# Swapping residues in a nanobody against a viral hydroxyacid dehydrogenase

The target, a viral hydroxyacid dehydrogenase: MQFSVLKAKAVELDEFFLEMYVGGKRQFIQATVTPGKWEPQITDRHRTQLAEALGGKPHLVIYDRTNERIFAVQPRFVNSIQPLNSVF

The starting nanobody, numbered sequentially along its chain: QVQLVESGGGLVQAGGSLRLSCAASGSISSAKLAGWYRQAPGKQRELVAAINSGGSIYYADSVKGRFTLSRDNAKNTVYLQMNSLKPEDTAVYYCNVLLSRMYWGQGTQVTVSS

Backbone model:
């Protein structure tokens, strides 16, 4: 998926499913770009550290609710992004 | 705060059935999502089944036709009916519910012997 498409959809939906392929396995994670007040907040330090670790590759920083972590999603691993209320 | 308590796990022979229950201490009628993940030793937690607020249900390909997810809002309970169980279904099964935040149960062991 193109980064601009992923980012635009993630901002529009705010809360979503990501279908990803990691190590040949399909994963579905529940995530948000805007953590709630009771969730870990995404900070500039997180963004800088994740950007440095990825060597400038395109990525979207999210709160991964499924794995309880702040995570950098690379668009190339994303198969779909869907609202939580979508028809499956 | 909502607490989720799973029950119904155990040891069963291949081809058998189990019904998992997830009882919530508060209302789940407004849940954006409710369902089950599982984790086998040395593997990542994988989504098994989820139901959204609109009543649409997702099933992992590995369980389609064998597992049935349901929700009883009056009882604040989520169910997973597991039929035709295989050794590959052996895992700890975790209930999850997304309300204002994500809630997880402590997990229930399911062991399927050959």
């Amino acid at each position: 998926m193109q980064f601009s498409v992923l980012k635009a959809k993630a901002v529009e939906l705010d809360e979503f499913f990501l279908e990803m392929y990691v190590g040949g396995k399909r994963q579905f994670i529940q995530a948000t770009v805007t953590p709630g007040k009771w969730e870990p907040q995404i900070t500039d330090r997180h963004r800088t550290q994740l950007a440095e670790a990825l060597g400038g590759k395109p990525h979207l920083v999210i709160y991964d609710r499924t794995n309880e972590r702040i995570f950098a999603v690379q668009p190339r691993f994303v198969n779909s992004i869907q609202p939580l209320n979508s028809v499956f | 705060q909502v607490q989720l308590v799973e029950s119904g796990g155990g040891l069963v022979q291949a081809g058998g059935s189990l019904r998992l229950s997830c009882a919530a201490s508060g209302s789940i009628s407004s849940a954006k999502l409710a369902g089950w993940y599982r984790q086998a030793p040395g593997k990542q937690r994988e989504l098994v089944a989820a139901i959204n607020s609109g009543g649409s249900i997702y099933y992992a390909d590995s369980v389609k036709g064998r597992f049935t997810l349901s929700r009883d809002n009056a009882k604040n309970t989520v169910y997973l009916q597991m039929n035709s169980l295989k050794p590959e279904d052996t895992a700890v099964y975790y209930c999850n519910v997304l309300l204002s935040r994500m809630y997880w149960g402590q997990g229930t062991q399911v062991t399927v012997s050959s």

All structures and binding outcomes here are computer predictions, not measurements.

## 1. Lys32Ser/Met102Arg

Lys32Ser/Met102Arg is predicted to bind far worse than the starting design, our first template. In the template, Lys32 in CDR1 forms a salt bridge with the target's Glu15, and Met102 in CDR3 rests against its Gln30 and Arg65. Serine cannot keep that bridge, and arginine may bring positive charge near Arg65. The mutant has no reliable modelled placement, and either swap could be responsible.

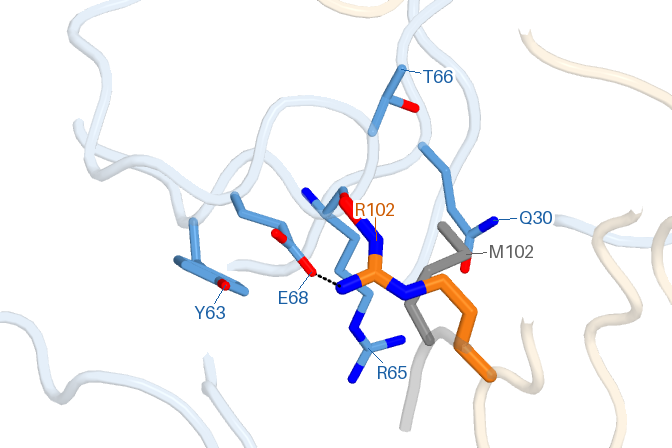
Met102Arg, with the old side chain gray, the new one orange and target residues, including Gln30 and Arg65, blue. Here and below, any dashes link polar atoms that lie close in one sampled model; some don't hold up in repeat predictions, and the text doesn't count them.

## 2. Leu33Phe/Leu98Ile

Predicted affinity is about unchanged for Leu33Phe/Leu98Ile, so the template stays. In CDR1, residue 33 keeps the target's Phe17 but trades Gln30 for Phe88. In CDR3, residue 98 leaves the target's Arg65 for Phe17, Gln30 and Leu84. The new hydrophobic contacts may offset losses elsewhere, including the salt bridge from the binder's Lys32.

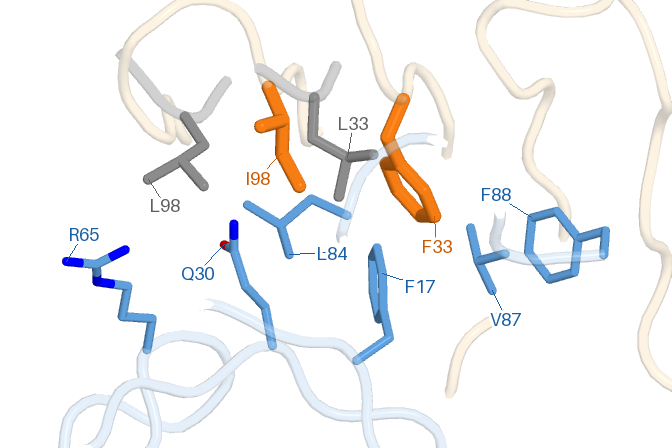
Leu33Phe/Leu98Ile with the target's Phe17, Gln30, Arg65, Leu84 and Phe88.

## 3. Leu33Val

Leu33Val is predicted to bind better and becomes the template. Valine keeps leucine's contacts with the target's Phe17 and Gln30 and adds Leu84. A shorter, branched side chain probably sits more snugly against this largely hydrophobic patch.

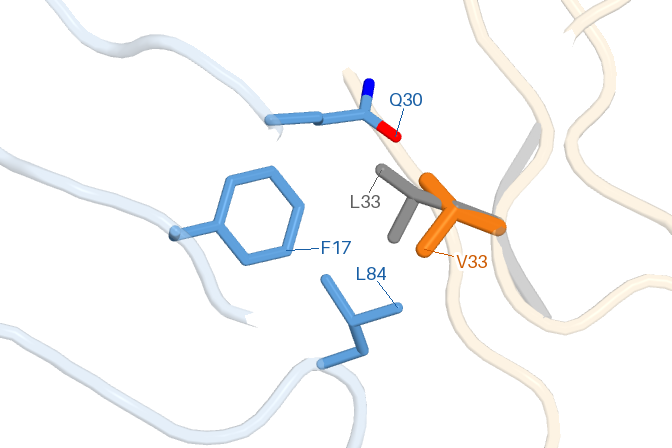
Leu33Val with the target's Phe17, Gln30 and Leu84.

## 4. Ser56Val/Tyr58Met

The CDR2 pair Ser56Val/Tyr58Met is predicted to be harmless, but is no advance and is not kept. Ser56 hydrogen-bonds to the target's backbone at Ser86 and Phe88, whereas valine, lacking a hydroxyl, leans on Val87. Met58 keeps tyrosine's contacts with the target's Phe28 and Phe88 and adds Phe17. Extra packing may make up for the lost hydrogen bonds.

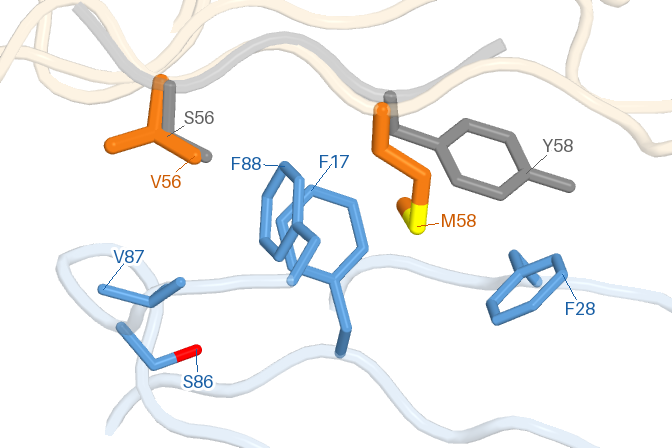
Ser56Val/Tyr58Met with the target's Phe17, Phe28, Ser86, Val87 and Phe88.

## 5. Arg101Phe

Arg101Phe is expected to be a much weaker binder. Arg101, in CDR3, lies against the target's Glu39, and with phenylalanine the model cannot settle on a complex. A rigid, uncharged ring is plausibly a poor neighbor for this acidic loop residue.

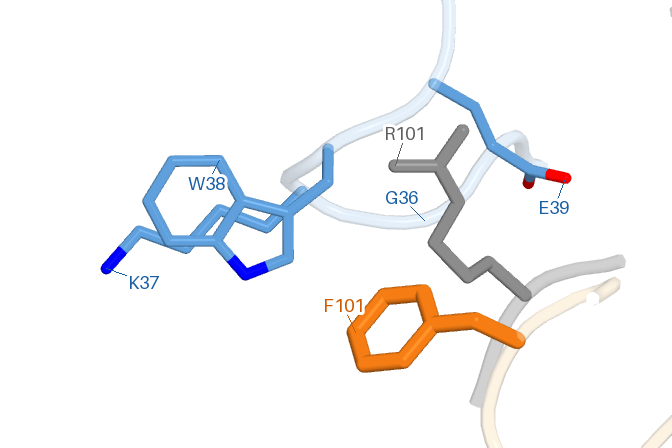
Arg101Phe near the target's Trp38 and Glu39.

## 6. Asn52Thr/Met102Leu

The predicted effect of Asn52Thr/Met102Leu is strongly negative. Asn52, in CDR2, hydrogen-bonds to the target's backbone at Leu84 and Ser86, while threonine only touches Leu84 and Asn85. The binder's Ser56 also loses its bond to the target's Phe88. Leu102 keeps methionine's partners, the target's Gln30 and Arg65. The lost bonds are suspects, but this pair cannot apportion the damage.

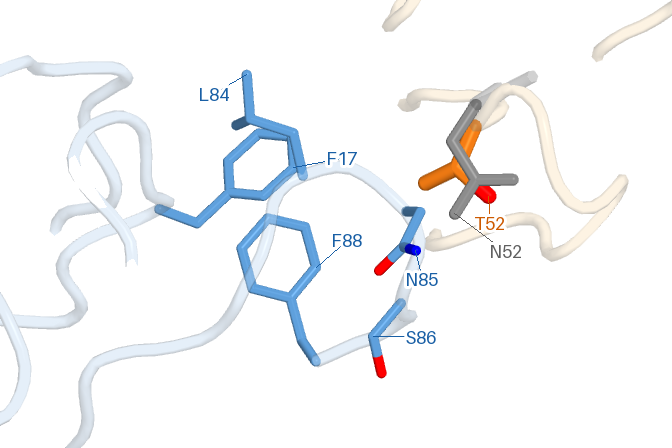
Asn52Thr with the target's Leu84, Asn85, Ser86 and Phe88.

## 7. Arg101Ile

Arg101Ile is predicted to bind worse. Isoleucine still touches the target's Glu39, so the contacts alone do not explain the drop. Losing a positive charge beside that glutamate is a reasonable guess, and would fit the phenylalanine result too.

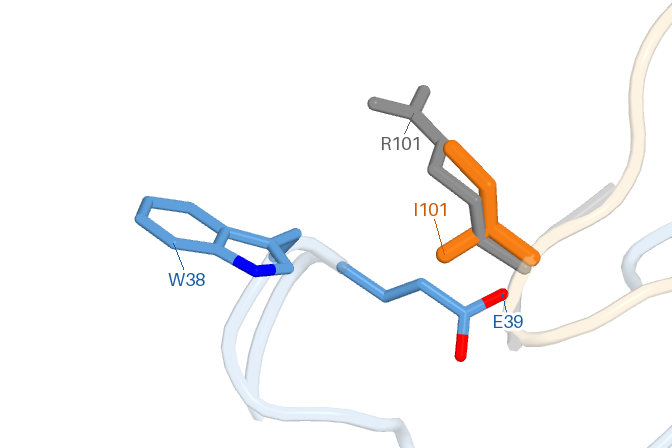
Arg101Ile with the target's Trp38 and Glu39.

## 8. Val33Leu/Leu98Pro

Predicted affinity is far lower for Val33Leu/Leu98Pro. Residue 33 keeps the target's Phe17 but exchanges Gln30 and Leu84 for Phe88, and residue 98 shifts from Arg65 to Leu84. The binder's Asn52 loses its hydrogen bonds to the target's backbone. This mutant undoes a favorable swap, and proline may also distort CDR3.

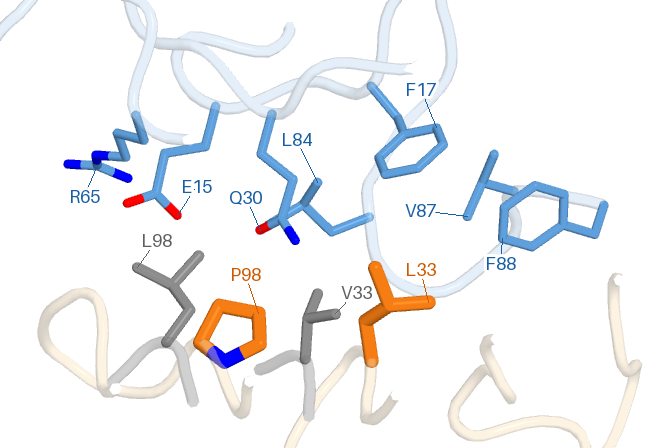
Val33Leu/Leu98Pro with the target's Phe17, Gln30, Arg65, Leu84 and Phe88.

## 9. Val33Gly/Ile57Pro

Val33Gly/Ile57Pro is predicted to be very harmful, and yields no dependable docked structure. Glycine removes the side chain that meets the target's Phe17, Gln30 and Leu84. Ile57 only grazes the target's Phe88, but proline there could bend CDR2 between Ser56 and Tyr58, both of which engage the target. Either swap might be the cause.

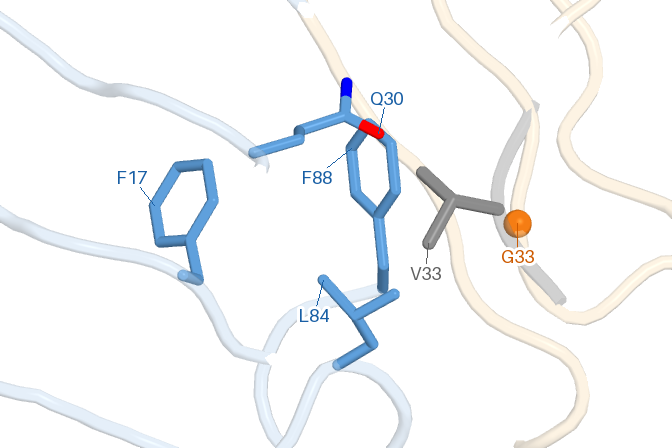
Val33Gly with the target's Phe17, Gln30, Leu84 and Phe88.

## 10. Tyr58Thr

Tyr58Thr is expected to be a weaker binder. Tyrosine spans the target's Phe28 and Phe88, while threonine reaches only Phe88. The binder's Asn52 and Ser56 also lose their bonds to the target's backbone at Leu84 and Phe88, respectively. Methionine kept both rings in contact, so length may matter more here than aromaticity.

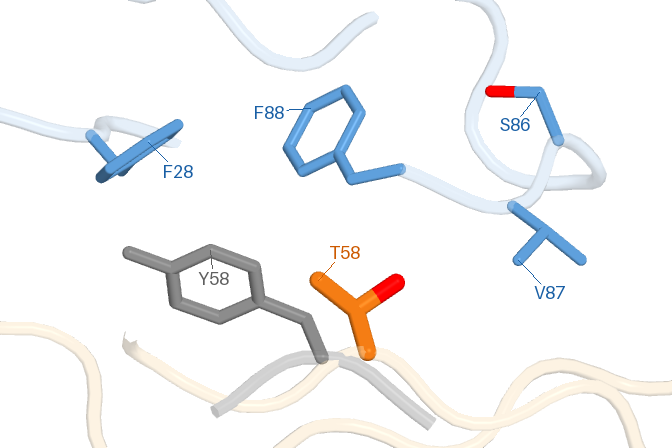
Tyr58Thr with the target's Phe28 and Phe88.

## 11. Asn52Thr

On its own, Asn52Thr is predicted to bind worse. Contact with the target's Leu84 and Asn85 again replaces the hydrogen bonds to its backbone, and the binder's Ser56 again loses its bond to Phe88. Asparagine's amide seems to supply a geometry that threonine cannot. The drop is smaller than in mutant 6, suggesting that Met102Leu added a cost there.

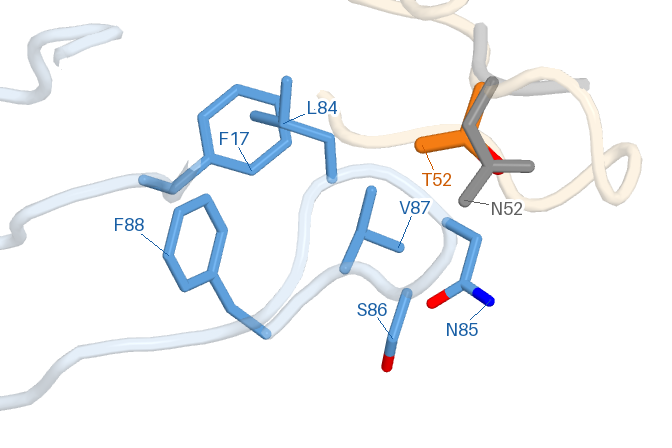
Asn52Thr with the target's Leu84, Asn85, Ser86 and Phe88.

## 12. Lys32Tyr

The predicted effect of Lys32Tyr is negative, and large. Lysine touches the target's Leu84 and pairs with its Glu15, a salt bridge that neutral tyrosine cannot form. The mutant's position on the target is uncertain, as it was in the pair containing Lys32Ser. Both results suggest that lysine's charge and reach are valuable.

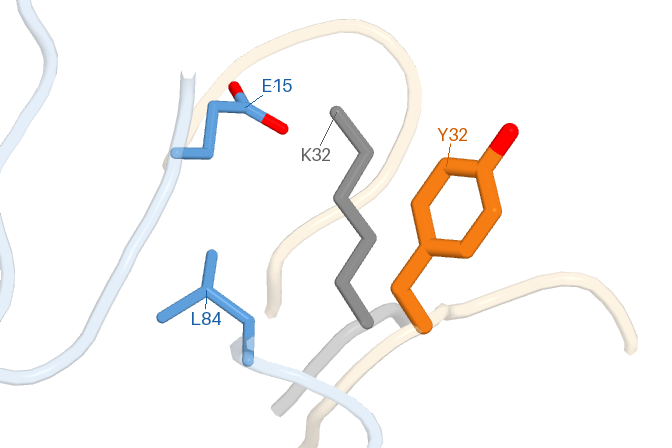
Lys32Tyr with the target's Glu15 and Leu84.

## 13. Asn96Arg

Asn96Arg is predicted to bind far worse. Asn96, at the base of CDR3, only brushes the target's Gln30, yet the mutant gives no trustworthy complex. Arginine may be too large for the space or be repelled by the target's Arg65, though there are no new contacts to confirm either idea.

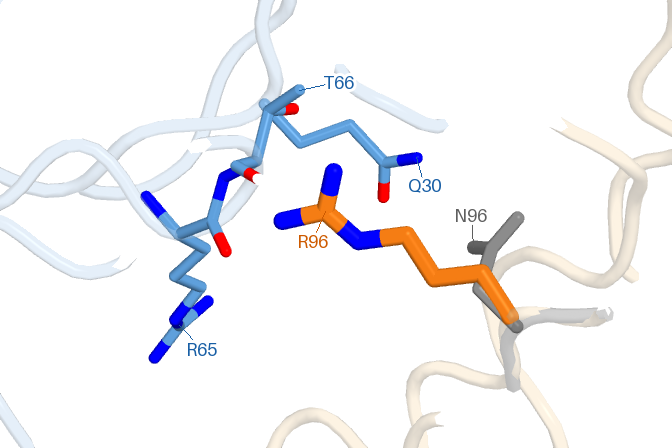
Asn96Arg laid onto the template's pose, with the target's Gln30, Arg65 and Thr66.

## 14. Val33Trp

Predicted affinity is much lower with Val33Trp. Tryptophan keeps the target's Phe17 and Gln30 but meets Phe88 in place of Leu84. Leucine and phenylalanine also missed Leu84 from this position. Phenylalanine was tolerated in a paired swap, so rings are not ruled out, but tryptophan may be too bulky to seat well.

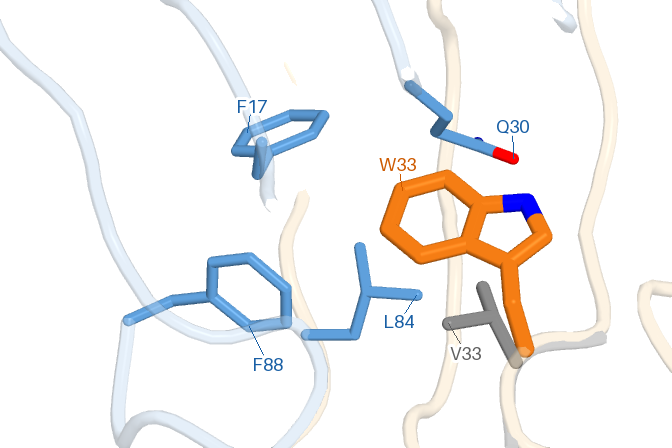
Val33Trp with the target's Phe17, Gln30, Leu84 and Phe88.

## 15. Tyr58Arg

Tyr58Arg is expected to be a stronger binder and joins Val33 in the template. Arginine preserves the contacts with the target's Phe28 and Phe88 and adds a hydrogen bond to Gln82. The binder's Asn52 and Ser56 now lie against Phe88 too, although its Gln44 loses a bond to the target's Gln27. Arginine probably suits the site by combining length with a polar tip.

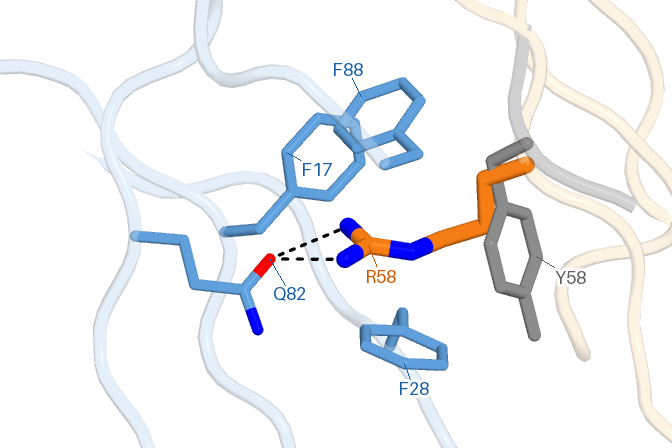
Tyr58Arg with the target's Phe17, Phe28, Gln82 and Phe88.

## 16. Ile57Val/Arg101Lys

Ile57Val/Arg101Lys is predicted to bind about as well as the template and is not carried forward. Residue 57 skims the target's Phe88 before and after. Arg101 only lightly touches the target's Trp38 and Glu39 in this template, and lysine settles against Glu39. Set beside the phenylalanine and isoleucine results, this suggests that position 101 favors a long, positive side chain.

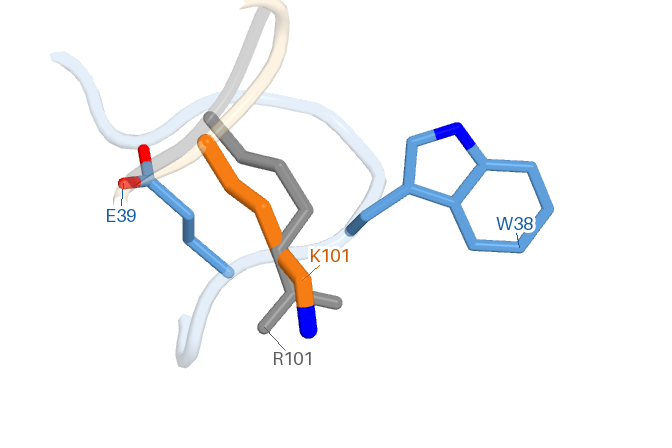
Arg101Lys with the target's Trp38 and Glu39.

## 17. Gly54Leu/Leu98Arg

Gly54Leu/Leu98Arg is predicted to be helpful and becomes the template. Gly54, in CDR2, has no lasting target contact, whereas leucine reaches the target's Asn85 and Ser86. Residue 98 goes from resting on the target's Arg65 to forming a salt bridge with Glu15, despite Arg65's like charge nearby. The binder's Asn96 gains a hydrogen bond to the target's Gln30, while its Tyr37 loses those to Phe28 and Thr66. Either swap, or both, could account for the gain.

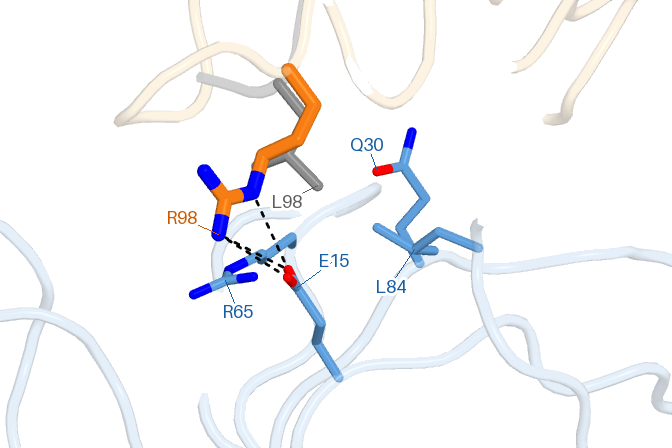
Leu98Arg with the target's Glu15, Gln30, Arg65 and Leu84.

## The final design

The best design carries Leu33Val/Gly54Leu/Tyr58Arg/Leu98Arg. It has a confidently modelled interface and is predicted to bind far better than the start.

Its sequence: QVQLVESGGGLVQAGGSLRLSCAASGSISSAKVAGWYRQAPGKQRELVAAINSLGSIRYADSVKGRFTLSRDNAKNTVYLQMNSLKPEDTAVYYCNVRLSRMYWGQGTQVTVSS

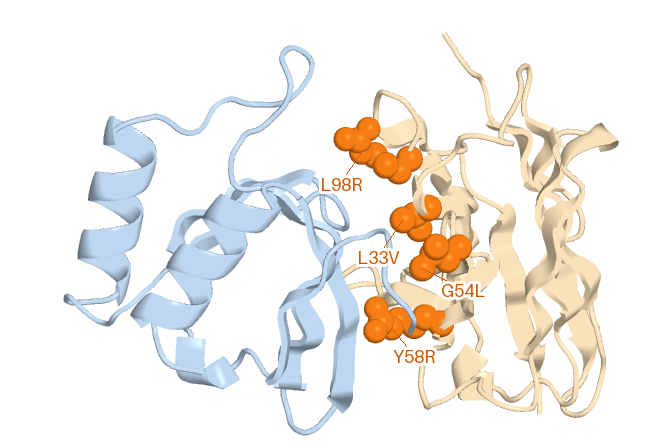
The final complex, with the target pale blue, the binder pale orange and the side chains that differ from the start as orange spheres.

## What this target wants

The predictions favor a compact hydrophobic residue, valine, at binder position 33, against the target's Phe17 and Leu84. At 58 they favor a side chain long enough to span the target's Phe28 and Phe88, with arginine also bonding to Gln82. Asparagine is preferred at 52, where it holds the target's backbone at Leu84 and Ser86.

They also favor positive charge facing the target's acidic residues: lysine at 32 for Glu15, and arginine or lysine at 101 near Glu39. Arginine at 98 and leucine at 54 are supported only as a pair. The binder's framework contributes as well, with Tyr37 and Trp104 against the target's Thr66, Leu47 against Phe28, and salt bridges from Arg45 to Glu68, Glu46 to Lys25 and Asp61 to Arg26, although none of these positions was varied.

On the binder, the predictions argue against tyrosine at 32, tryptophan at 33, threonine at 52 or 58, arginine at 96 and hydrophobic residues at 101. Serine at 32, glycine at 33, proline at 57 or 98 and replacements for Met102 appear only in poorly performing pairs, so they deserve caution, though their individual effects are uncertain.